User: What surface does this nanobody cover on its target, the plasmid stabilization system protein ParE?

Target: MRVAFSTEARRDLRYIAVFISADSLGAAFKLVGELETACLGLADHPQRYELVPGFEHLAYRRRPLGNYAIIYAVSDTILIVRVLHSAMDLSTALGD

Starting nanobody: EVQLVESGGGLVQAGGSLRLFCAASGFTVSTYLMAWLRQAPGKRREWVAMIYIAGMTLYADSVKDRFTISRDNAKNTVSLQMNSLKPEDTAIYFCAAYNGNAAYSGDDSIHWGQGTQVTVSS

The predicted pose of the binder on its target:
């Protein structure tokens, strides 16, 4: 099963790489690498993570990783919708 | 054993071009997150460009549209094409690799090359 990234998810990964690098280049590099690997790993048993409450009509699922959450949807492919900090308000971040 | 060896650095005039290469051994470049970083004298190391396992590329704003990161899986190299060079681009350039499968203890998951000097003269 193929994994694809939305425009917004690509921007989320860019943001994480750029702004976290101000604290530690090594930590930022490790984090974005872990996040990408977790996104690609959703090709294996993609429905094993819970649906996002309030977004069941879009079939969004959430994979937590550290202080981040990967928001994705499963169809013919796996679409990575967003990569968000866990403290973010999902209604605002995912948009109505 | 993971090794990264940078090459292609040198002296170039402002407005010129240079291509850096990072030769990898001990792993396949398409299975790691790969990046170029740089450190100017007296400054902290800064991120320049990344190429993700999935093939997405990402650039620092200061080099966007002038630098291009690419990957050659057949030669197991990552390169950085640098166009329209400015004196501000003078730095030691480092290749880095991150093992995305580092579900293990993770501290040895980032590998660095020794760096290659790029000097851009006025």
């Amino acid at each position: 099963m193929r994994v694809a990234f939305s425009t917004e998810a690509r921007r989320d990964l860019r943001y994480i790489a750029v702004f976290i690098s101000a604290d530690s280049l090594g930590a930022a590099f490790k984090l974005v690498g872990e996040l990408e690997t977790a996104c690609l790993g959703l090709a294996d048993h993609p429905q094993r993570y819970e649906l996002v409450p309030g977004f069941e009509h879009l079939a969004y699922r959430r994979r937590p990783l550290g202080n981040y959450a990967i928001i994705y949807a499963v169809s013919d492919t796996i679409l990575i919708v967003r990569v968000l900090h866990s403290a973010m308000d999902l209604s605002t971040a995912l948009g109505d | 054993e993971v090794q990264l060896v940078e090459s292609g650095g040198g002296l170039v005039q402002a407005g010129g071009s240079l291509r850096l290469f990072c030769a990898a051994s001990g792993f396949t470049v398409s299975t790691y997150l790969m990046a170029w970083l740089r450190q100017a004298p007296g400054k902290r190391r800064e991120w320049v460009a990344m190429i993700y396992i999935a093939g997405m590329t990402l650039y620092a704003d200061s080099v966007k549209d002038r630098f291009t990161i690419s990957r050659d899986n057949a030669k197991n190299t990552v390169s950085l094409q640098m166009n329209s060079l400015k004196p501000e681009d003078t730095a030691i350039y480092f290749c880095a690799a991150y093992n995305g499968n580092a579900a293990y203890s993770g501290d040895d998951s980032i590998h660095w090359g020794q760096g290659t000097q790029v000097t851009v003269s006025s």

Reply: It covers a mostly helical face. Numbering sequentially along each chain, target Leu25, Phe29 and Val32 form a hydrophobic patch, with Arg10, Arg14, Lys30, Glu34 and Glu36 supplying nearby charges. All three binder CDR loops meet target Phe29, while the framework covers target Leu25. Every structure and binding outcome here is a prediction, with no measurement behind it.

User: The first round makes two binder substitutions, Ile53→Tyr and Leu58→Gln, in CDR2. Ile53 touches target Glu36 and Leu40, and Leu58 rests on target Arg14. Is predicted binding unaffected?

Reply: Yes, essentially, so the starting design remains the incumbent, the best so far and the basis for the next round. Tyr53 keeps a backbone hydrogen bond to target Glu36 but stops packing against it, while Gln58 bonds to the backbone of target Arg10. Gains and losses may cancel.

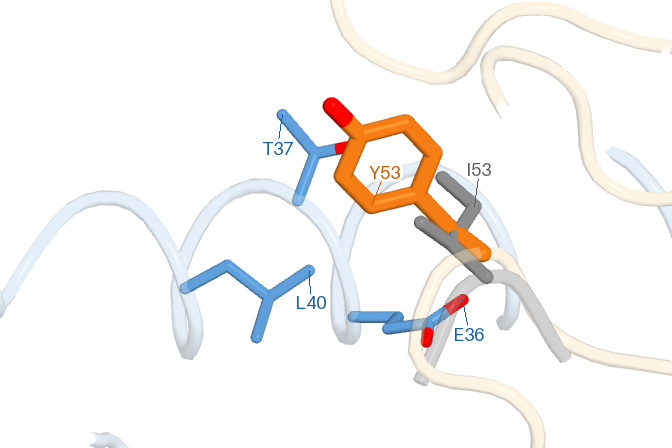
Ile53→Tyr beside target Glu36, Thr37 and Leu40, with the old side chain gray, the new one orange and target residues blue. These views use one predicted model apiece and draw its polar contacts as dashes; the description keeps to bonds found in a majority of the models.

User: Imagine Leu33→Phe in CDR1 with Tyr98→Arg in CDR3. Leu33 meets target Phe29 and Val32, and Tyr98 meets target Phe29, Lys30 and Gly33. How does affinity compare?

Reply: It is predicted to be lower, and no reliable pose emerges. Both substitutions could disturb the packing around target Phe29, but this round cannot separate them.

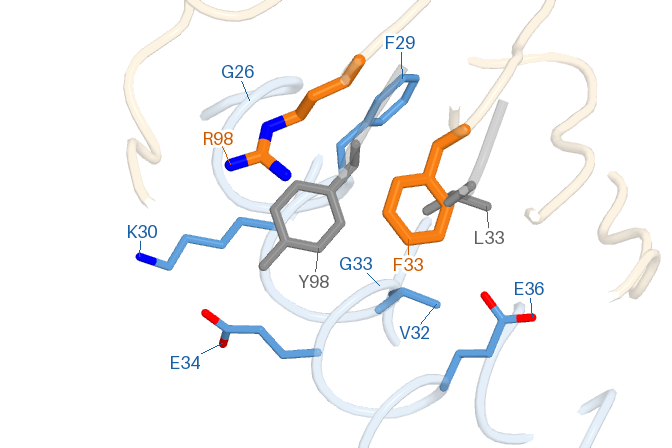
Leu33→Phe and Tyr98→Arg around target Phe29, Lys30 and Val32.

User: Say we make only Tyr98→Asp, replacing that ring against target Phe29, Lys30 and Gly33. Gain, loss or no real change?

Reply: A predicted loss, again without a trustworthy pose. A short, charged side chain probably cannot replace the ring's broad packing surface.

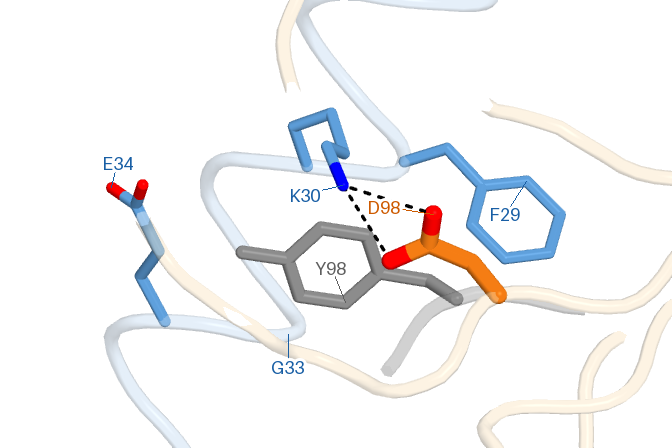
Tyr98→Asp with target Phe29, Lys30, Gly33 and Glu34.

User: Gly100 in CDR3 only grazes target Gly33 and Thr37. Does Gly100→Glu leave modelled binding unaffected?

Reply: No, predicted binding drops. The pose is too uncertain to read contacts from, though crowding or repulsion from target Glu34 could contribute.

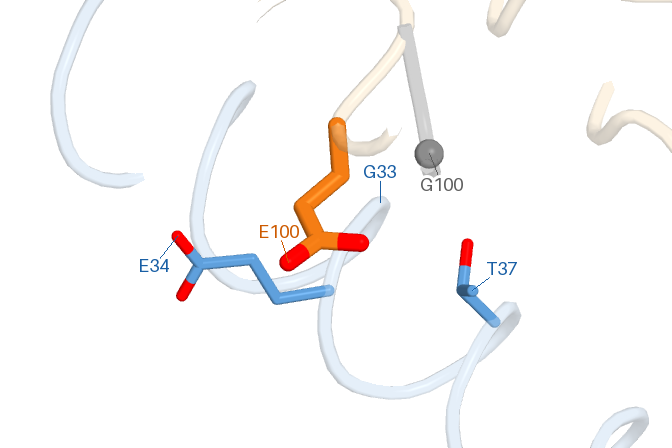
Gly100→Glu near target Gly33, Glu34 and Thr37.

User: Its neighbour Asn101 brushes target Thr37. How does a version with Asn101→Asp compare?

Reply: Its computed affinity is roughly unchanged, and the incumbent stays. Asp101 makes no lasting contact with the target, which suggests this side chain contributes little.

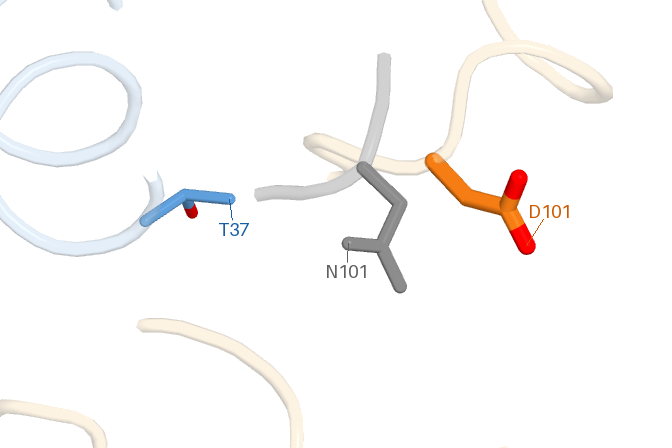
Asn101→Asp near target Thr37.

User: Ala54 in CDR2 hydrogen-bonds through its backbone to target Glu36. Is Ala54→Arg a gain, a loss or neither?

Reply: No real change is predicted, so it is not kept. Arg54 retains that bond, adds one to the backbone of target Val3 and touches target Leu40. The backbone bond, which either residue can supply, may be what matters here.

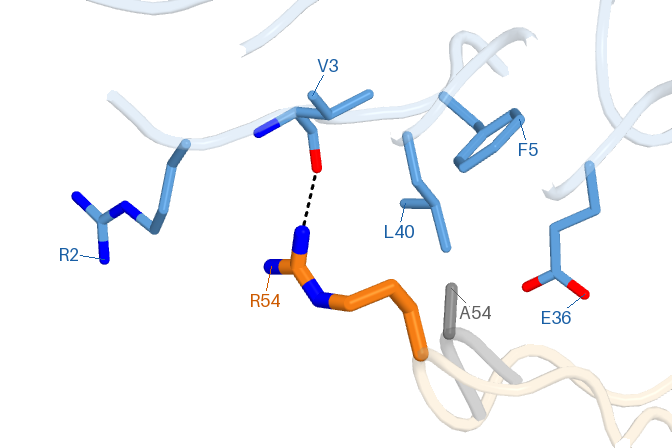
Ala54→Arg with target Val3, Phe5, Glu36 and Leu40.

User: Ser105 in CDR3 has no stable contact with the target. Is it true that Ser105→Pro makes no difference?

Reply: No, predicted binding rises, and this design becomes the incumbent. Pro105 has no stable contact either, so contacts do not explain the result. Proline restricts the backbone and might hold the loop in a useful shape.

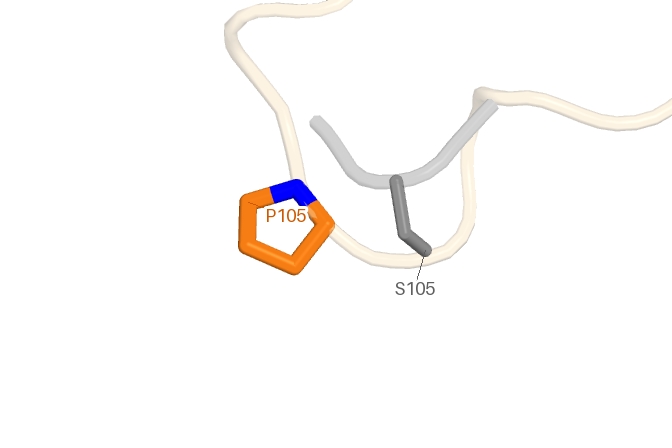
Ser105→Pro, with the old binder laid onto the new pose and no target residue close enough to draw.

User: Tyr52 in CDR2 lies against target Leu13, Val32 and Glu36, and hydrogen-bonds to that leucine's backbone. How does Tyr52→Phe compare with the incumbent?

Reply: Predicted affinity is higher, and Phe52 is carried forward. The ring stays on target Val32 and Glu36 but loses Leu13, while binder Trp47 gains contact with target Ala17 and Val18. Removing the hydroxyl may let the nanobody settle better on this largely nonpolar surface, even at the cost of a hydrogen bond.

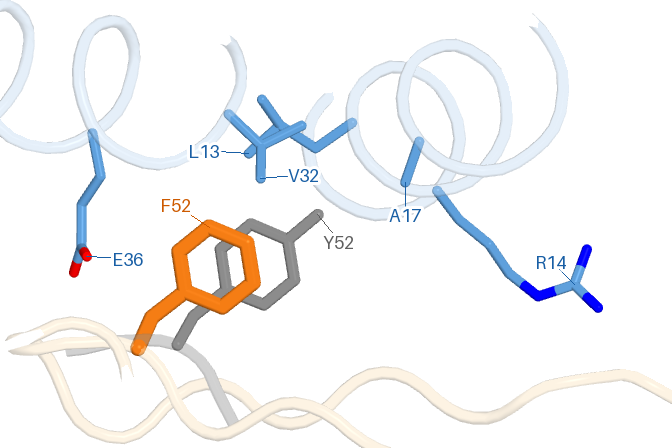
Tyr52→Phe among target Leu13, Ala17, Val32 and Glu36.

User: Say we put Tyr98→Asp into this incumbent, where Tyr98 touches target Phe29, Lys30 and Gly33 and hydrogen-bonds to Glu34. Gain, loss or no change?

Reply: A large predicted loss. Asp98 keeps only the contact with target Phe29. It likely gives up packing while bringing a negative charge near target Glu34.

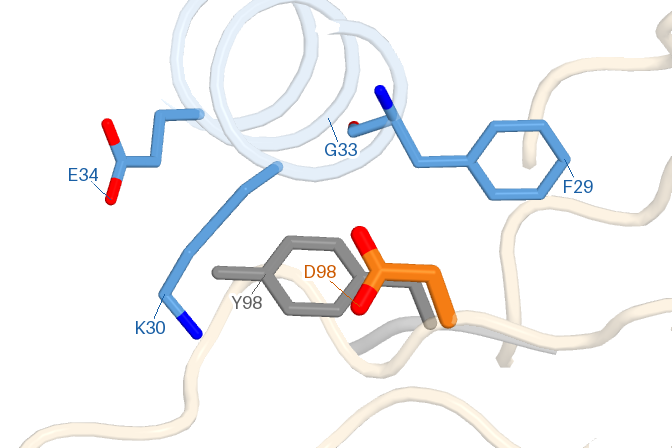
Tyr98→Asp beside target Phe29, Lys30, Gly33 and Glu34.

User: This round pairs Phe52→Tyr with Tyr98→Met. Phe52 sits on target Val32 and Glu36, and Tyr98 spans target Phe29, Lys30, Gly33 and Glu34. Is expected binding unaffected?

Reply: No, it is predicted to fall sharply, with no dependable pose. Restoring the hydroxyl at binder position 52 reverses an earlier gain, and losing the ring at 98 probably adds to the damage.

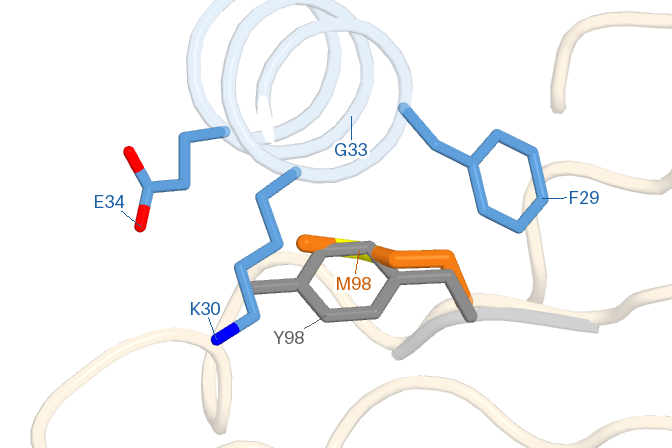
Tyr98→Met with target Phe29, Lys30, Gly33 and Glu34.

User: Imagine Asp108→Asn with Ile110→Leu in CDR3. Asp108 skims target Lys30, while Ile110 covers target Gly26, Phe29 and Lys30. How does that compare?

Reply: Modelled affinity is lower. Asn108 has no persistent contact, and Leu110 reaches only target Phe29. Isoleucine's shape may fit better, or the negative charge near target Lys30 may help; the pair leaves this unresolved.

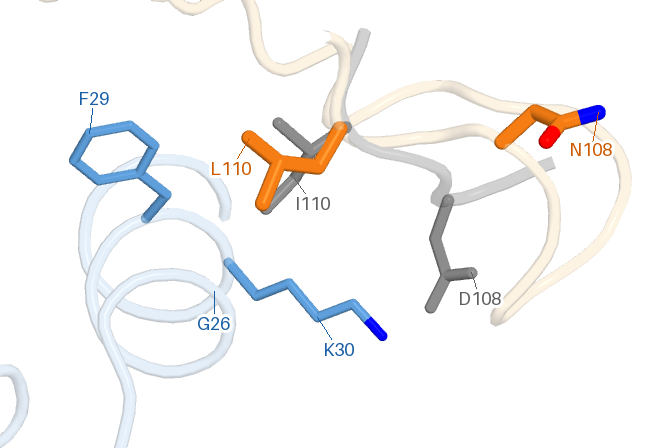
Asp108→Asn and Ile110→Leu near target Gly26, Phe29 and Lys30.

User: Gly100 lies just within reach of target Gly33, Glu34 and Thr37. Does Gly100→Asn bring a gain, a loss or neither?

Reply: A predicted loss, although Asn100 hydrogen-bonds to target Thr37 and the backbone of Gly33. Elsewhere, binder Ile53 stops packing on target Glu36 and Leu40. Making room for a side chain may therefore disturb the fit of CDR2.

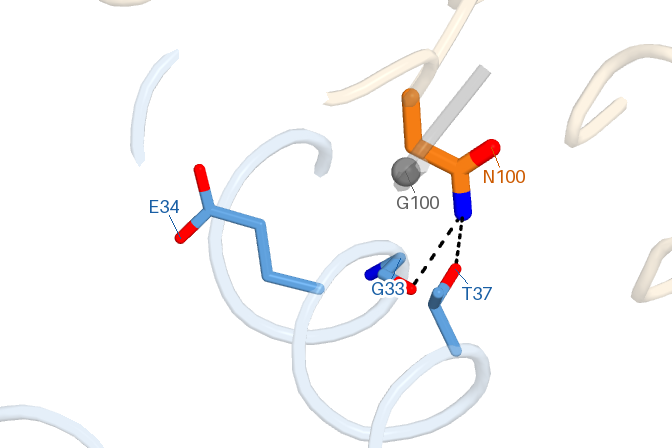
Gly100→Asn beside target Gly33, Glu34 and Thr37.

User: Leu58 now rests on target Leu13 and Arg14. Is it true that Leu58→Asp leaves computed binding where it is?

Reply: Yes, the prediction is essentially the same, and Leu58 stays. Asp58 forms a salt bridge with target Arg14 but loses Leu13, plausibly an even trade of hydrophobic contact for charge pairing.

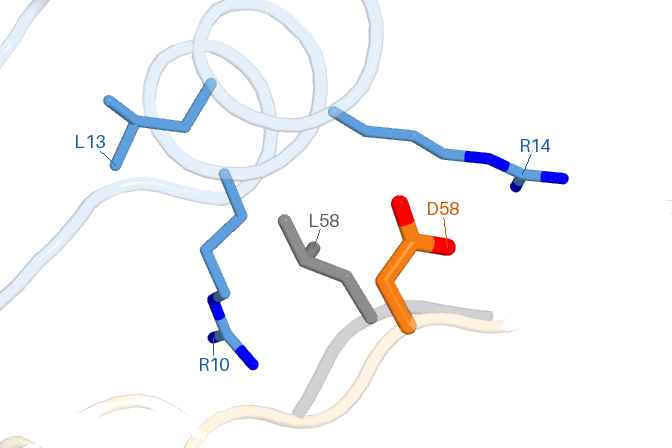
Leu58→Asp with target Arg10, Leu13 and Arg14.

User: Picture Gly100→Tyr, at the glycine that lightly touches target Gly33, Glu34 and Thr37. How does it compare?

Reply: Predicted affinity is lower. Tyr100 lies on target Gly33 and hydrogen-bonds to Glu36, but binder Ile53 loses both its packing and its backbone bond to target Glu36. Acidic, neutral polar and aromatic replacements all fare worse, suggesting that glycine's small size or backbone freedom matters.

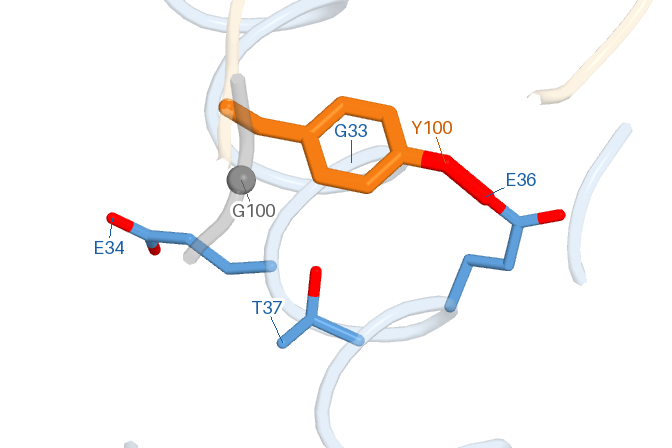
Gly100→Tyr among target Gly33, Glu34, Glu36 and Thr37.

User: Say we combine Leu33→Tyr and Ile110→Ser. Both old residues touch target Phe29, and Ile110 also meets target Gly26 and Lys30. Gain, loss or no real change?

Reply: A large computed loss, and the pose shifts. Tyr33 keeps target Phe29 and hydrogen-bonds to Thr37 and the Gly33 backbone, while Ser110 makes no steady contact. Extra bulk at one position and lost hydrophobic cover at the other could both contribute.

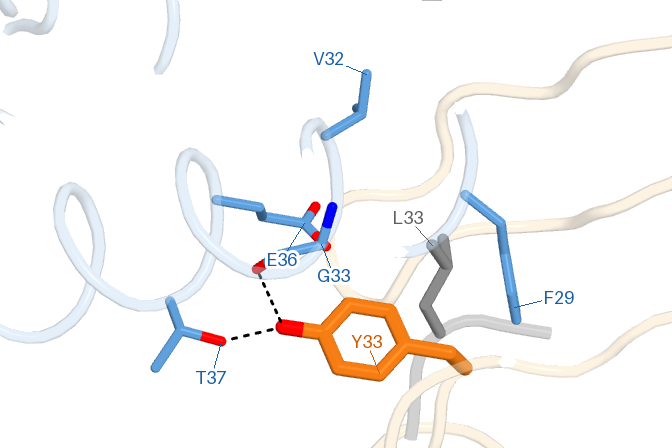
Leu33→Tyr with target Phe29, Gly33 and Thr37.

User: Does Leu33→Phe alone, changing the leucine against target Phe29, leave predicted binding unaffected?

Reply: No, it is expected to drop. Phe33 touches more of the target, reaching Phe29, Val32 and Gly33, but binder Tyr98 loses target Gly33 and binder Ile53 no longer packs against target Glu36. The ring seems to gain contacts at its neighbours' expense.

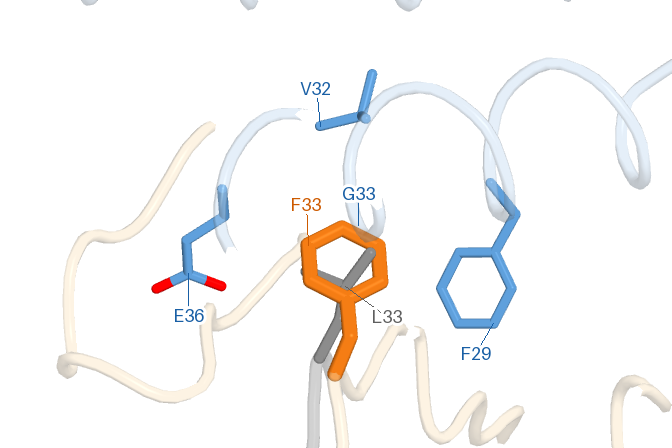
Leu33→Phe beside target Phe29, Val32, Gly33 and Glu36.

User: Ile53 lies against target Glu36 and Leu40, with a backbone bond to that glutamate. How does a version with Ile53→Lys compare?

Reply: It has higher predicted affinity and becomes the incumbent. Lys53 preserves those contacts and adds a hydrogen bond to target Thr37. Its long carbon chain probably stands in for isoleucine while its amine reaches a polar partner. The nearby acidic residues may also suit it, though no salt bridge appears.

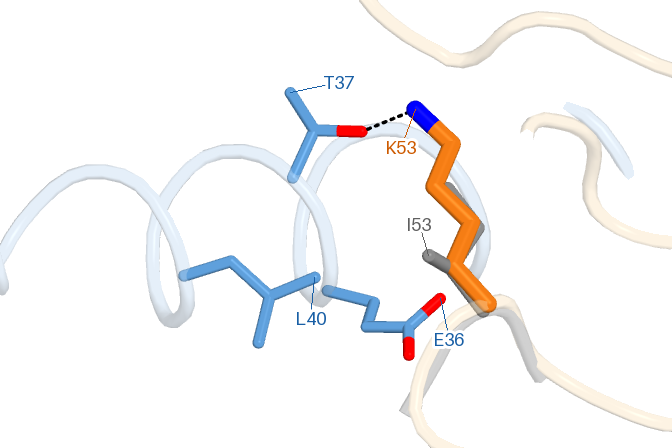
Ile53→Lys with target Glu36, Thr37 and Leu40.

User: Say we make Tyr98→Met by itself. Tyr98 currently meets target Phe29, Lys30 and Glu34, hydrogen-bonding to the glutamate. Gain, loss or neither?

Reply: A predicted loss. Met98 holds on to target Phe29 and Lys30 but not Glu34, and binder Lys53 loses packing. Hydrophobic character alone appears insufficient where tyrosine offers both a ring and a hydroxyl.

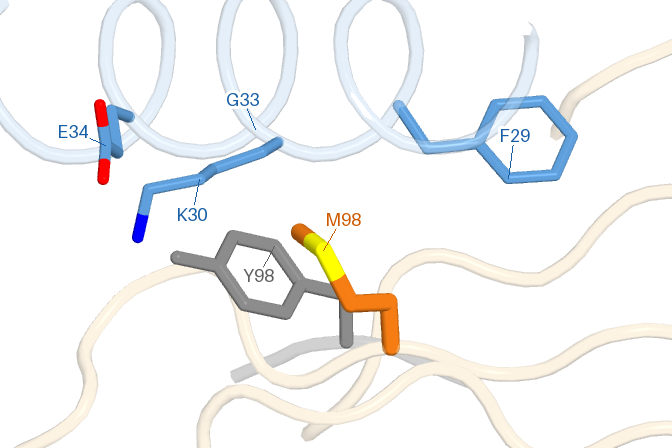
Tyr98→Met near target Phe29, Lys30, Gly33 and Glu34.

User: Leu58 contacts target Leu13 and Arg14, and Ala102 in CDR3 contacts target Glu34. Do Leu58→Phe and Ala102→Ser together leave modelled binding unaffected?

Reply: No, predicted binding rises, and both are kept. Phe58 spreads across target Arg10, Leu13 and Arg14, while Ser102 only grazes target Glu34. A ring lying along the leucine and the arginine side chains is a plausible reason, but neither substitution is tested alone.

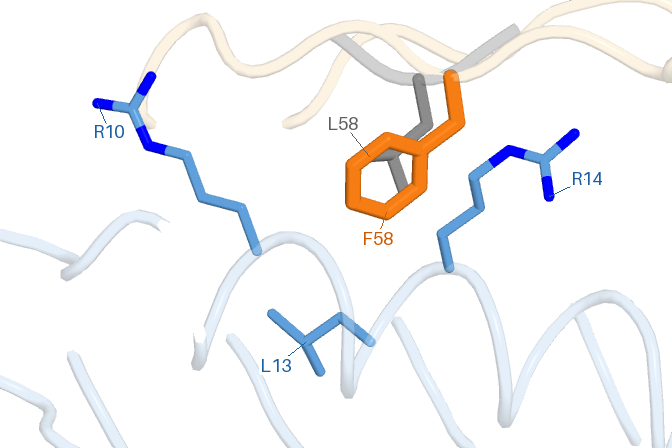
Leu58→Phe among target Arg10, Leu13 and Arg14.

User: Which design is best overall?

Reply: The one carrying Tyr52→Phe, Ile53→Lys, Leu58→Phe, Ala102→Ser and Ser105→Pro. It is predicted to bind far better than the starting nanobody, and its interface is modelled with confidence.

Final nanobody: EVQLVESGGGLVQAGGSLRLFCAASGFTVSTYLMAWLRQAPGKRREWVAMIFKAGMTFYADSVKDRFTISRDNAKNTVSLQMNSLKPEDTAIYFCAAYNGNSAYPGDDSIHWGQGTQVTVSS

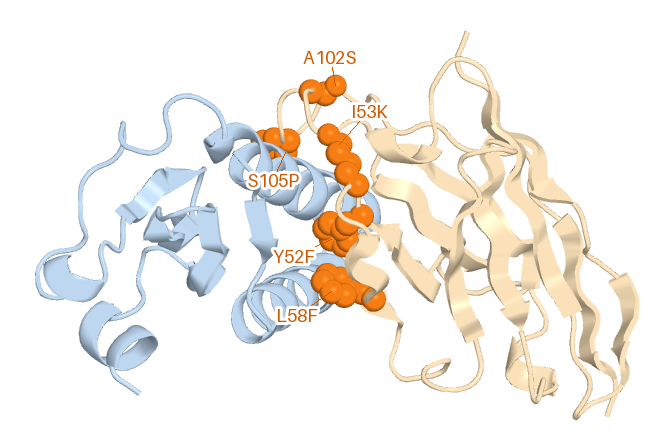
The whole final complex, with the target pale blue, the binder pale orange and side chains that differ from the start as orange spheres.

User: What does this target want from a binder?

Reply: The predictions favor closely fitted hydrophobic cover over target Phe29, supplied by binder Leu33, Ala35, Ala96, Tyr98 and Ile110. Tyrosine is preferred at 98, where it also bonds to target Glu34, and leucine over an aromatic ring at 33. Ile110 looks worth keeping, though it is only ever changed alongside another residue. Binder Leu37, Arg45 and Trp47 cover target Leu25, but no round tests them.

In CDR2, they favor phenylalanine over tyrosine at 52, against target Val32 and Glu36, and lysine at 53, reaching target Thr37, with the backbones of binder 53 and 54 bonded to target Glu36. Binder position 58 tolerates polar residues, and phenylalanine there does best in company with Ser102. In CDR3, they favor glycine at 100 and proline at 105, possibly for loop shape.

They argue against adding a side chain at binder position 100, enlarging 33 or removing the ring at 98, especially for aspartate. A new hydrogen bond or salt bridge is not enough by itself: several designs gain one while losing packing elsewhere, and their predicted binding stays level or falls.